The binder covers a surface of a nucleotidyltransferase domain-containing protein from Lachnospiraceae where the face of a helix lies beside the C-terminal strand. The binder is a nanobody, and both chains are numbered sequentially. All structures and binding effects here are computed rather than measured, and may be mistaken.

Target sequence: MTAQVSKIVENDFRKRLERVLYLIESYGIRYSEIGVFGSYARNDYVAASDIDLCIITDYRPGLKVSGSLREDAEELNVDIVWITPDSFQNSDSRFMTNIRKDYRRVA

Starting nanobody: QVQLVESGGGLVQPGRSLRLSCAASGYIFSIFQRAWYRQAPGKQRELVASISGKGNTEYADSVKGRFTISRDNGKNTVYLQMNSLKPEDTAVYYCNVGGFLYWGQGTQVTVSS

Computed backbone of the complex, before any changes:
């Protein structure tokens, strides 16, 4: 990937991340922290890559709110995963271990 | 585009205080985490302190009780109050927003007798 194309993709990533965090705030989501994992956190993403976002919270909103957020996030190519603080710290699953390995806190 | 400008660094004697500031030239959503990192010569960059959009703070063990991070959302500015400075605190201090979104160019802090 050329340096100029890389800057365009990086700028797009920043704008999508800022937008989804704004949406989370506008929905009144309660959370302990929010972070990015996967290819964007590892800095090995491509232009088509989805942003993998985890919301760490003891309070998961009901289906109406979480579904609306998911639909808005899909338009931004953002995949949202809901995780409890206890699971984030203590779960030994392959899924959770991979998330913690890449995790970069953003809010 | 957003630019972060650190200020407040300098040369001070052990036991003295400094206050670092990081001002943004553009708008940054208050929800984004702010952080201070530092890098001493020959060492890896390390997290010093962070403050979330909701005001939750985190500190490196080496600075707990001596350093305080704070933010003024109205001025788009984050601060690091550094008390009881030690020679080990000598480093370039960098401001960060959102974990990896924006970085400042750094400000030198030197603690020497």
């Amino acid at each position: 990937m050329t340096a100029q194309v890389s800057k365009i993709v990086e700028n797009d990533f920043r704008k999508r991340l800022e937008r989804v965090l704004y949406l989370i705030e506008s929905y009144g989501i309660r959370y302990s922290e929010i972070g990015v994992f996967g290819s964007y956190a590892r800095n090995d993403y491509v232009a088509a890559s989805d942003i993998d976002l985890c919301i760490i919270t003891d309070y998961r909103p009901g289906l109406k709110v979480s579904g609306s957020l998911r639909e808005d996030a899909e338009e931004l190519n953002v995949d949202i995963v809901w995780i409890t603080p206890d699971s984030f710290q203590n779960s030994d699953s392959r899924f959770m271990t991979n998330i913690r390995k890449d995790y970069r806190r953003v809010a | 585009q957003v630019q972060l400008v650190e200020s407040g660094g300098g040369l001070v004697q052990p036991g003295r205080s400094l206050r670092l500031s990081c001002a943004a030239s553009g708008y940054i959503f208050s929800i984004f985490q702010r952080a201070w990192y530092r890098q001493a010569p020959g060492k890896q960059r390390e997290l010093v302190a962070s403050i979330s959009g909701k005001g939750n703070t985190e500190y490196a063990d080496s600075v707990k009780g001596r350093f305080t991070i704070s933010r003024d959302n109205g001025k788009n500015t984050v601060y690091l109050q550094m008390n009881s400075l030690k020679p080990e605190d000598t480093a370039v201090y960098y401001c960060n927003v959102g974990g990896f979104l924006y970085w400042g160019q750094g400000t030198q802090v030197t603690v020497s007798s």

Each trial edits the incumbent, the best design so far, and is compared with it.

## Trial 1

Q33W alters a CDR1 glutamine that lies against target R105 and pairs backbones with V106. Y102W replaces a CDR3 tyrosine that touches target R14 and hydrogen-bonds to E18. Predicted affinity is essentially unchanged, and the starting design stays. W33 adds contact with target A107, but W102 loses the E18 bond and binder G99 its bond to target R104, so gains and losses may cancel.

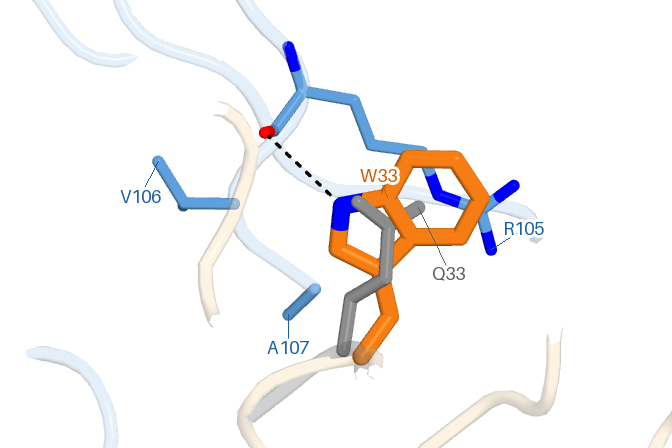
Q33W beside target R105, V106 and A107, with the old side chain gray, the new one orange and target residues blue. Only one of the repeated predictions is pictured each time, with dashes for its possible hydrogen bonds; only those that persist from model to model count as bonds in the text.

## Trial 2

N56H changes a CDR2 residue with no steady target contact, and G98W a CDR3 glycine that grazes target R105 and V106. Predicted affinity decreases, and both are dropped. No reliable pose emerges; tryptophan may be too bulky here, though the edits are not separated.

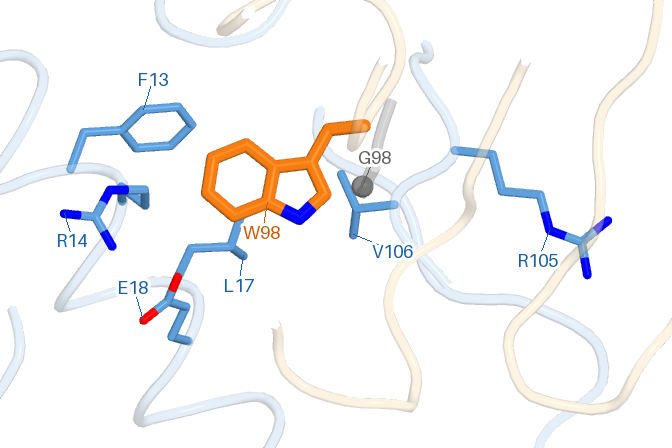
G98W with target F13, R14, L17, E18, R105 and V106.

## Trial 3

Q33E puts a negative charge on the binder residue lying against target R105. Predicted affinity increases, and the variant becomes the incumbent. The glutamate keeps the backbone pairing, packs against target V106 and forms a salt bridge with R105, the likely source of the gain. Binder Y37 and S50 also gain hydrogen bonds to target R104 and R105, respectively.

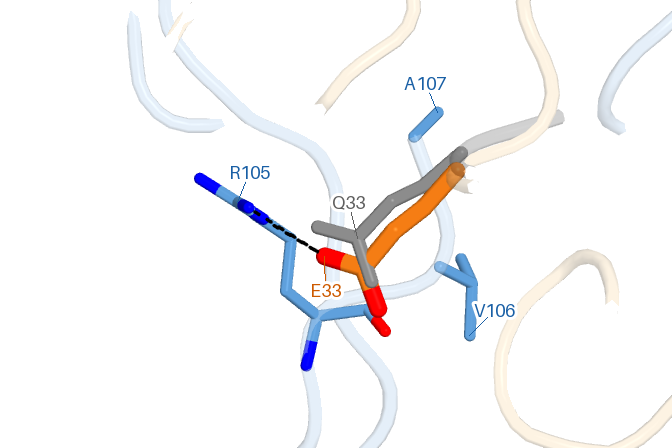
Q33E with target R105, V106 and A107.

## Trial 4

F100P and L101I alter CDR3, where F100 nestles among target F13, L17, V36, A41, R104 and V106, and L101 touches R14 and L17. Predicted affinity decreases sharply, so neither is kept. The pose becomes uncertain, plausibly because proline both vacates a largely hydrophobic pocket and constrains the backbone.

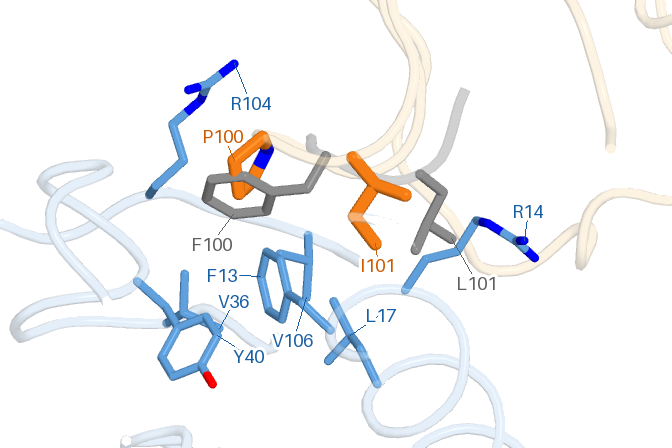
F100P and L101I with target F13, R14, L17, V36, Y40, R104 and V106.

## Trial 5

K54L removes a CDR2 lysine that rests on target Y31. The incumbent stays, as predicted affinity decreases. The leucine touches target S32 instead, which may be a poor exchange for the aromatic ring.

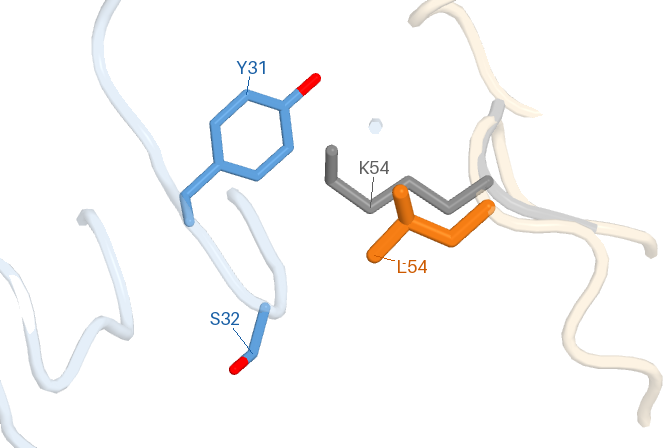
K54L with target Y31 and S32.

## Trial 6

In CDR2, S50Y replaces a serine hydrogen-bonded to target R105, and I51D an isoleucine that only brushes it. A large decrease in predicted affinity rules out the pair. The complex cannot be modelled confidently. Tyrosine may crowd the arginine, or aspartate may disturb a position that usually faces the nanobody's core.

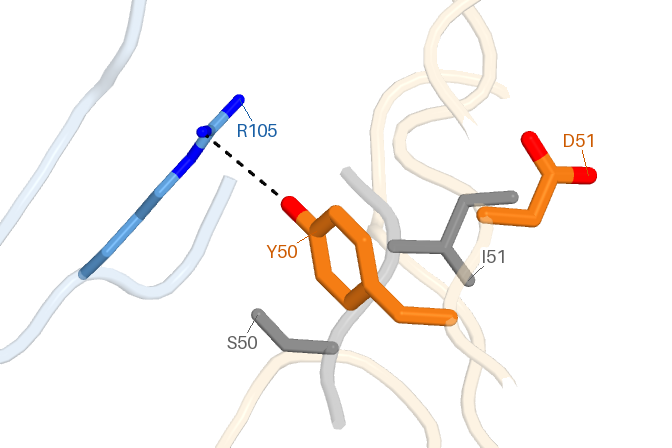
S50Y and I51D with target R105.

## Trial 7

F29G removes a CDR1 ring lying on target Y22 and E25, while K54L again replaces the lysine on target Y31. Predicted affinity increases, and both edits are carried forward. The G29 backbone hydrogen-bonds to target Y22, binder Y27 and F32 now pack against that tyrosine, and L54 touches both target Y31 and S32. Since K54L alone is unfavorable, F29G makes the difference, probably by letting CDR1 settle closer to the helix.

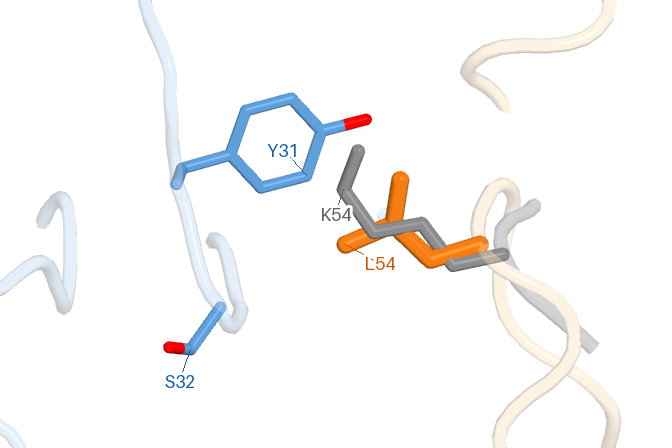
K54L with target Y31 and S32.

## Trial 8

I31L alters a CDR1 residue touching target L21, E25 and Y31. F100L shrinks the CDR3 side chain in the pocket around target F13 and V106. Predicted affinity decreases steeply, and the pair is discarded. With no dependable pose, the cause is unclear, but both edits keep hydrophobicity, suggesting that shape matters at one or both sites.

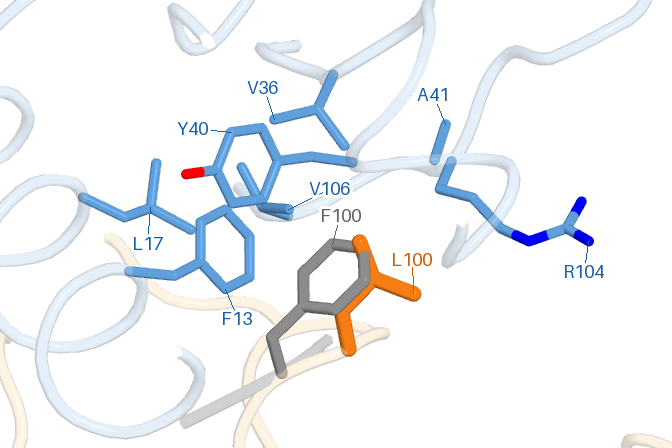
F100L with target F13, L17, V36, Y40, A41, R104 and V106.

## Trial 9

I31G removes the side chain against target L21, E25 and Y31, and F32D replaces a ring against E18, L21 and Y22. The decrease in predicted affinity is large, and neither is retained. No clear pose remains, perhaps because target L21 loses its hydrophobic cover and the aspartate repels E18.

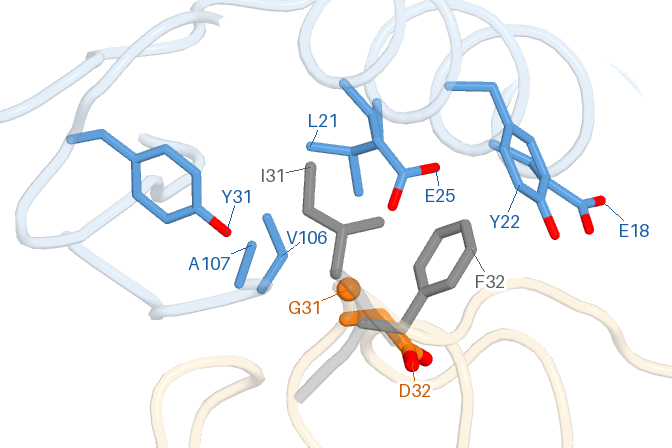
I31G and F32D, overlaid on the incumbent's pose, with target E18, L21, Y22, E25, Y31, V106 and A107.

## Trial 10

F32L alone replaces the binder ring on target E18, L21 and Y22. Predicted affinity decreases, leaving the incumbent in place. Leucine only grazes target L21 and V106, binder Y27 and G29 lose target Y22, and I31 loses L21. A poor fit here apparently loosens much of CDR1.

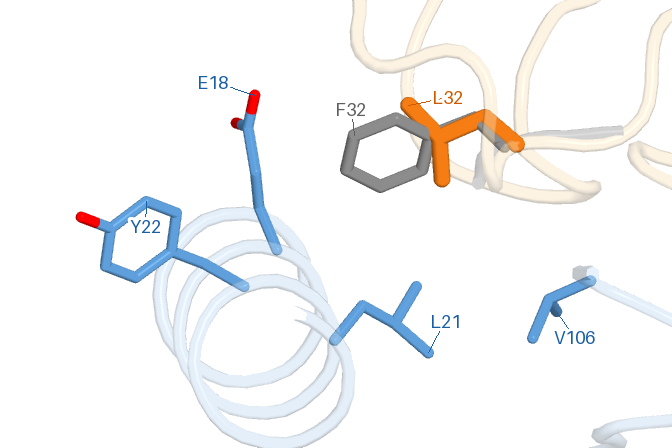
F32L with target E18, L21, Y22 and V106.

## Trial 11

F32I replaces the same ring, and F100Y adds a hydroxyl to the CDR3 ring among target F13, L17, V36, R104 and V106. This pair increases predicted affinity and is adopted. Y100 keeps the phenylalanine's contacts, while I32 touches only target L21. Binder G29 loses its bond to target Y22, but Y27 and S30 gain hydrogen bonds to target E25, which may more than compensate.

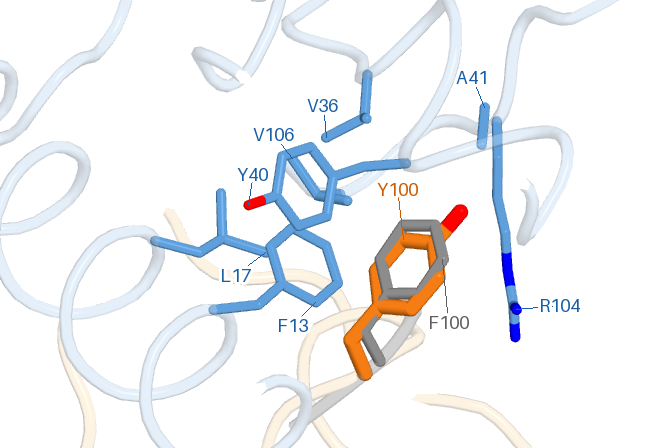
F100Y with target F13, L17, V36, Y40, A41, R104 and V106.

## Trial 12

Y100F takes the hydroxyl off the ring in that pocket. Predicted affinity holds about level, and Y100 stays. Phenylalanine makes the same contacts, although binder Y27 slips off target Y22. Either ring therefore seems to serve, which points to F32I as the main source of the preceding gain.

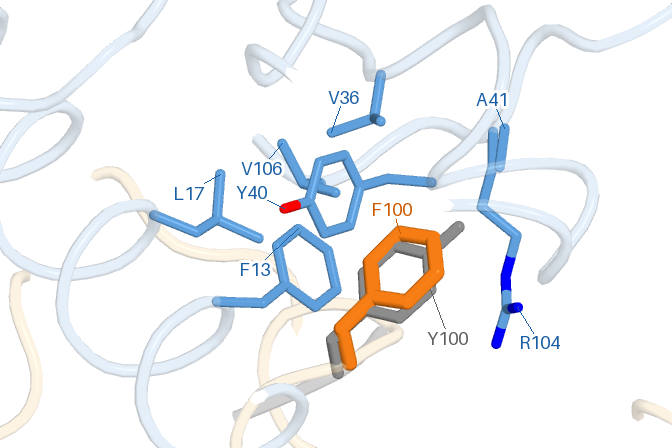
Y100F with target F13, L17, V36, Y40, A41, R104 and V106.

## Trial 13

N56R and G99I change binder residues that make backbone hydrogen bonds to target R105 and R104, respectively. Predicted affinity decreases greatly, and both are rejected. The binder has no well-defined placement. The new arginine may repel target R105, or the branched isoleucine may strain CDR3.

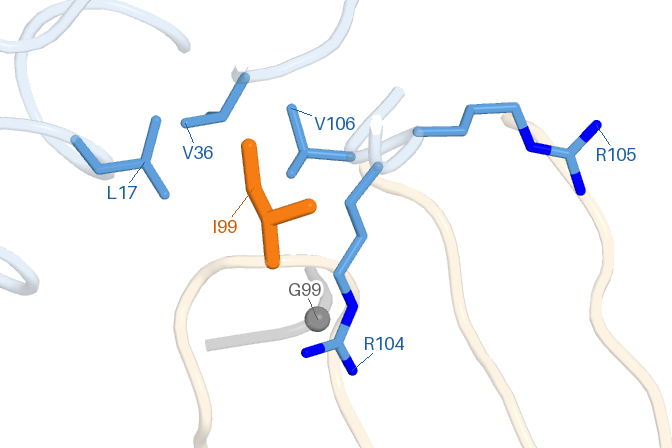
G99I, overlaid on the incumbent's pose, with target L17, V36, R104, R105 and V106.

## Trial 14

G53L adds a side chain to a CDR2 glycine in marginal contact with target A107. This single edit sharply decreases predicted affinity and is dropped. No trustworthy pose results. So slight a contact cannot explain the loss; the loop may need glycine's small size or flexibility.

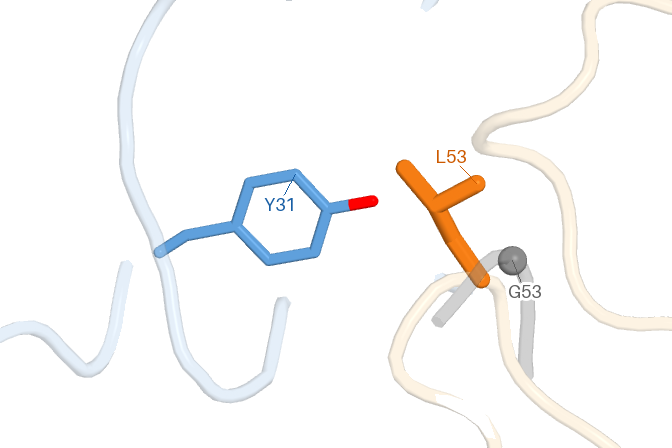
G53L, overlaid on the incumbent's pose, with target Y31.

## Trial 15

I32F restores the ring where isoleucine touches target L21, and E33L removes the binder glutamate salt-bridged to target R105. Predicted affinity increases, giving a new incumbent. F32 regains target E18 and Y22, and binder G29 its bond to Y22. L33 keeps the backbone pairing and packs along target R105, V106 and A107. Broader packing may outweigh the lost salt bridge and the lost hydrogen bonds from binder Y37 and S50, though neither edit is isolated.

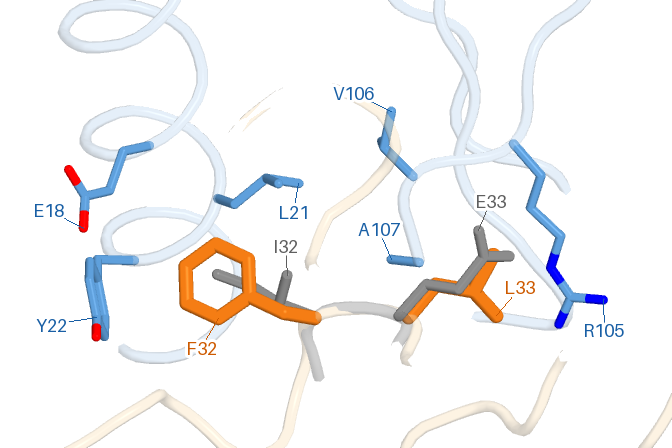
E33L and I32F with target E18, L21, Y22, R105, V106 and A107.

## Trial 16

G29T and G99Y replace binder glycines whose backbones hydrogen-bond to target Y22 and R104, respectively. The result is a decrease in predicted affinity, and both glycines stay. T29 bonds to target E25 and Y99 leans on R104, but both original bonds disappear and binder S30, F32 and L33 lose contacts. The added side chains may hold the loops away from the target.

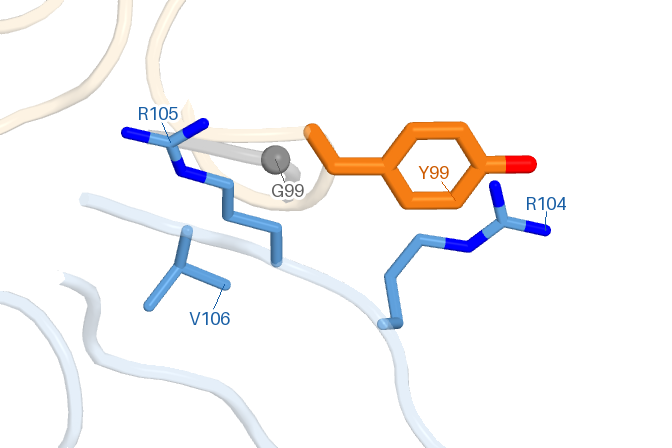
G99Y with target R104, R105 and V106.

## Trial 17

F32H puts a more polar ring against target E18, L21 and Y22, and Y102D replaces the CDR3 tyrosine hydrogen-bonded to E18. Predicted affinity decreases sharply, and the incumbent stands. The pose is unresolved. Aspartate may repel target E18, and histidine may cover L21 poorly.

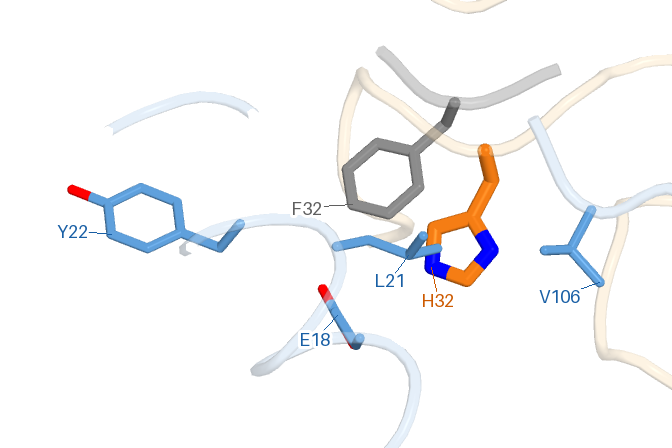
F32H with target E18, L21, Y22 and V106.

## The resulting design

The best design comes from trial 15. It carries F29G, Q33L, K54L and F100Y, and has a confidently modelled interface and a large increase in predicted affinity over the start.

Final sequence: QVQLVESGGGLVQPGRSLRLSCAASGYIGSIFLRAWYRQAPGKQRELVASISGLGNTEYADSVKGRFTISRDNGKNTVYLQMNSLKPEDTAVYYCNVGGYLYWGQGTQVTVSS

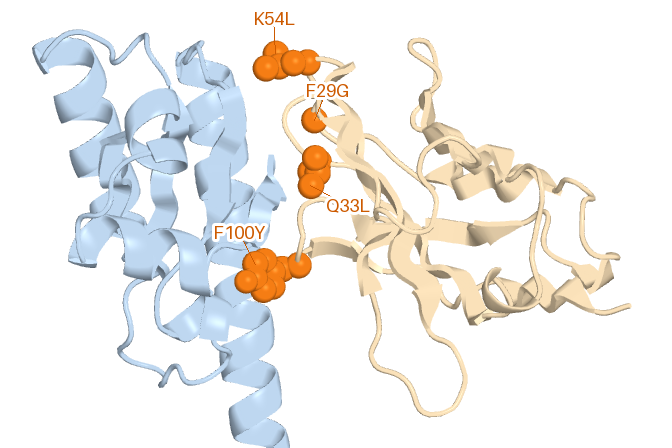
The final complex, with the target pale blue, the binder pale orange and side chains that differ from the start as orange spheres.

The predictions favor phenylalanine or tyrosine at binder position 100, in the pocket of target F13, L17, V36, R104 and V106, with binder L101 and Y102 alongside on the helix. Over target L21, they favor binder I31 and either phenylalanine or isoleucine at 32, depending on context, but not leucine. Binder G29 appears to give CDR1 room to meet target Y22 and E25, and L54 is favored only in designs that have it. Binder position 33 pairs backbones with target V106, and either glutamate or leucine suits the adjoining R105, which binder E58 salt-bridges in the final model.

The predictions disfavor leucine at binder position 53. With less certainty, because these edits came in pairs, they also disfavor bulk at binder 50, 98 and 99, loss of the ring at 100, polar residues at 32, and negative charge facing target E18.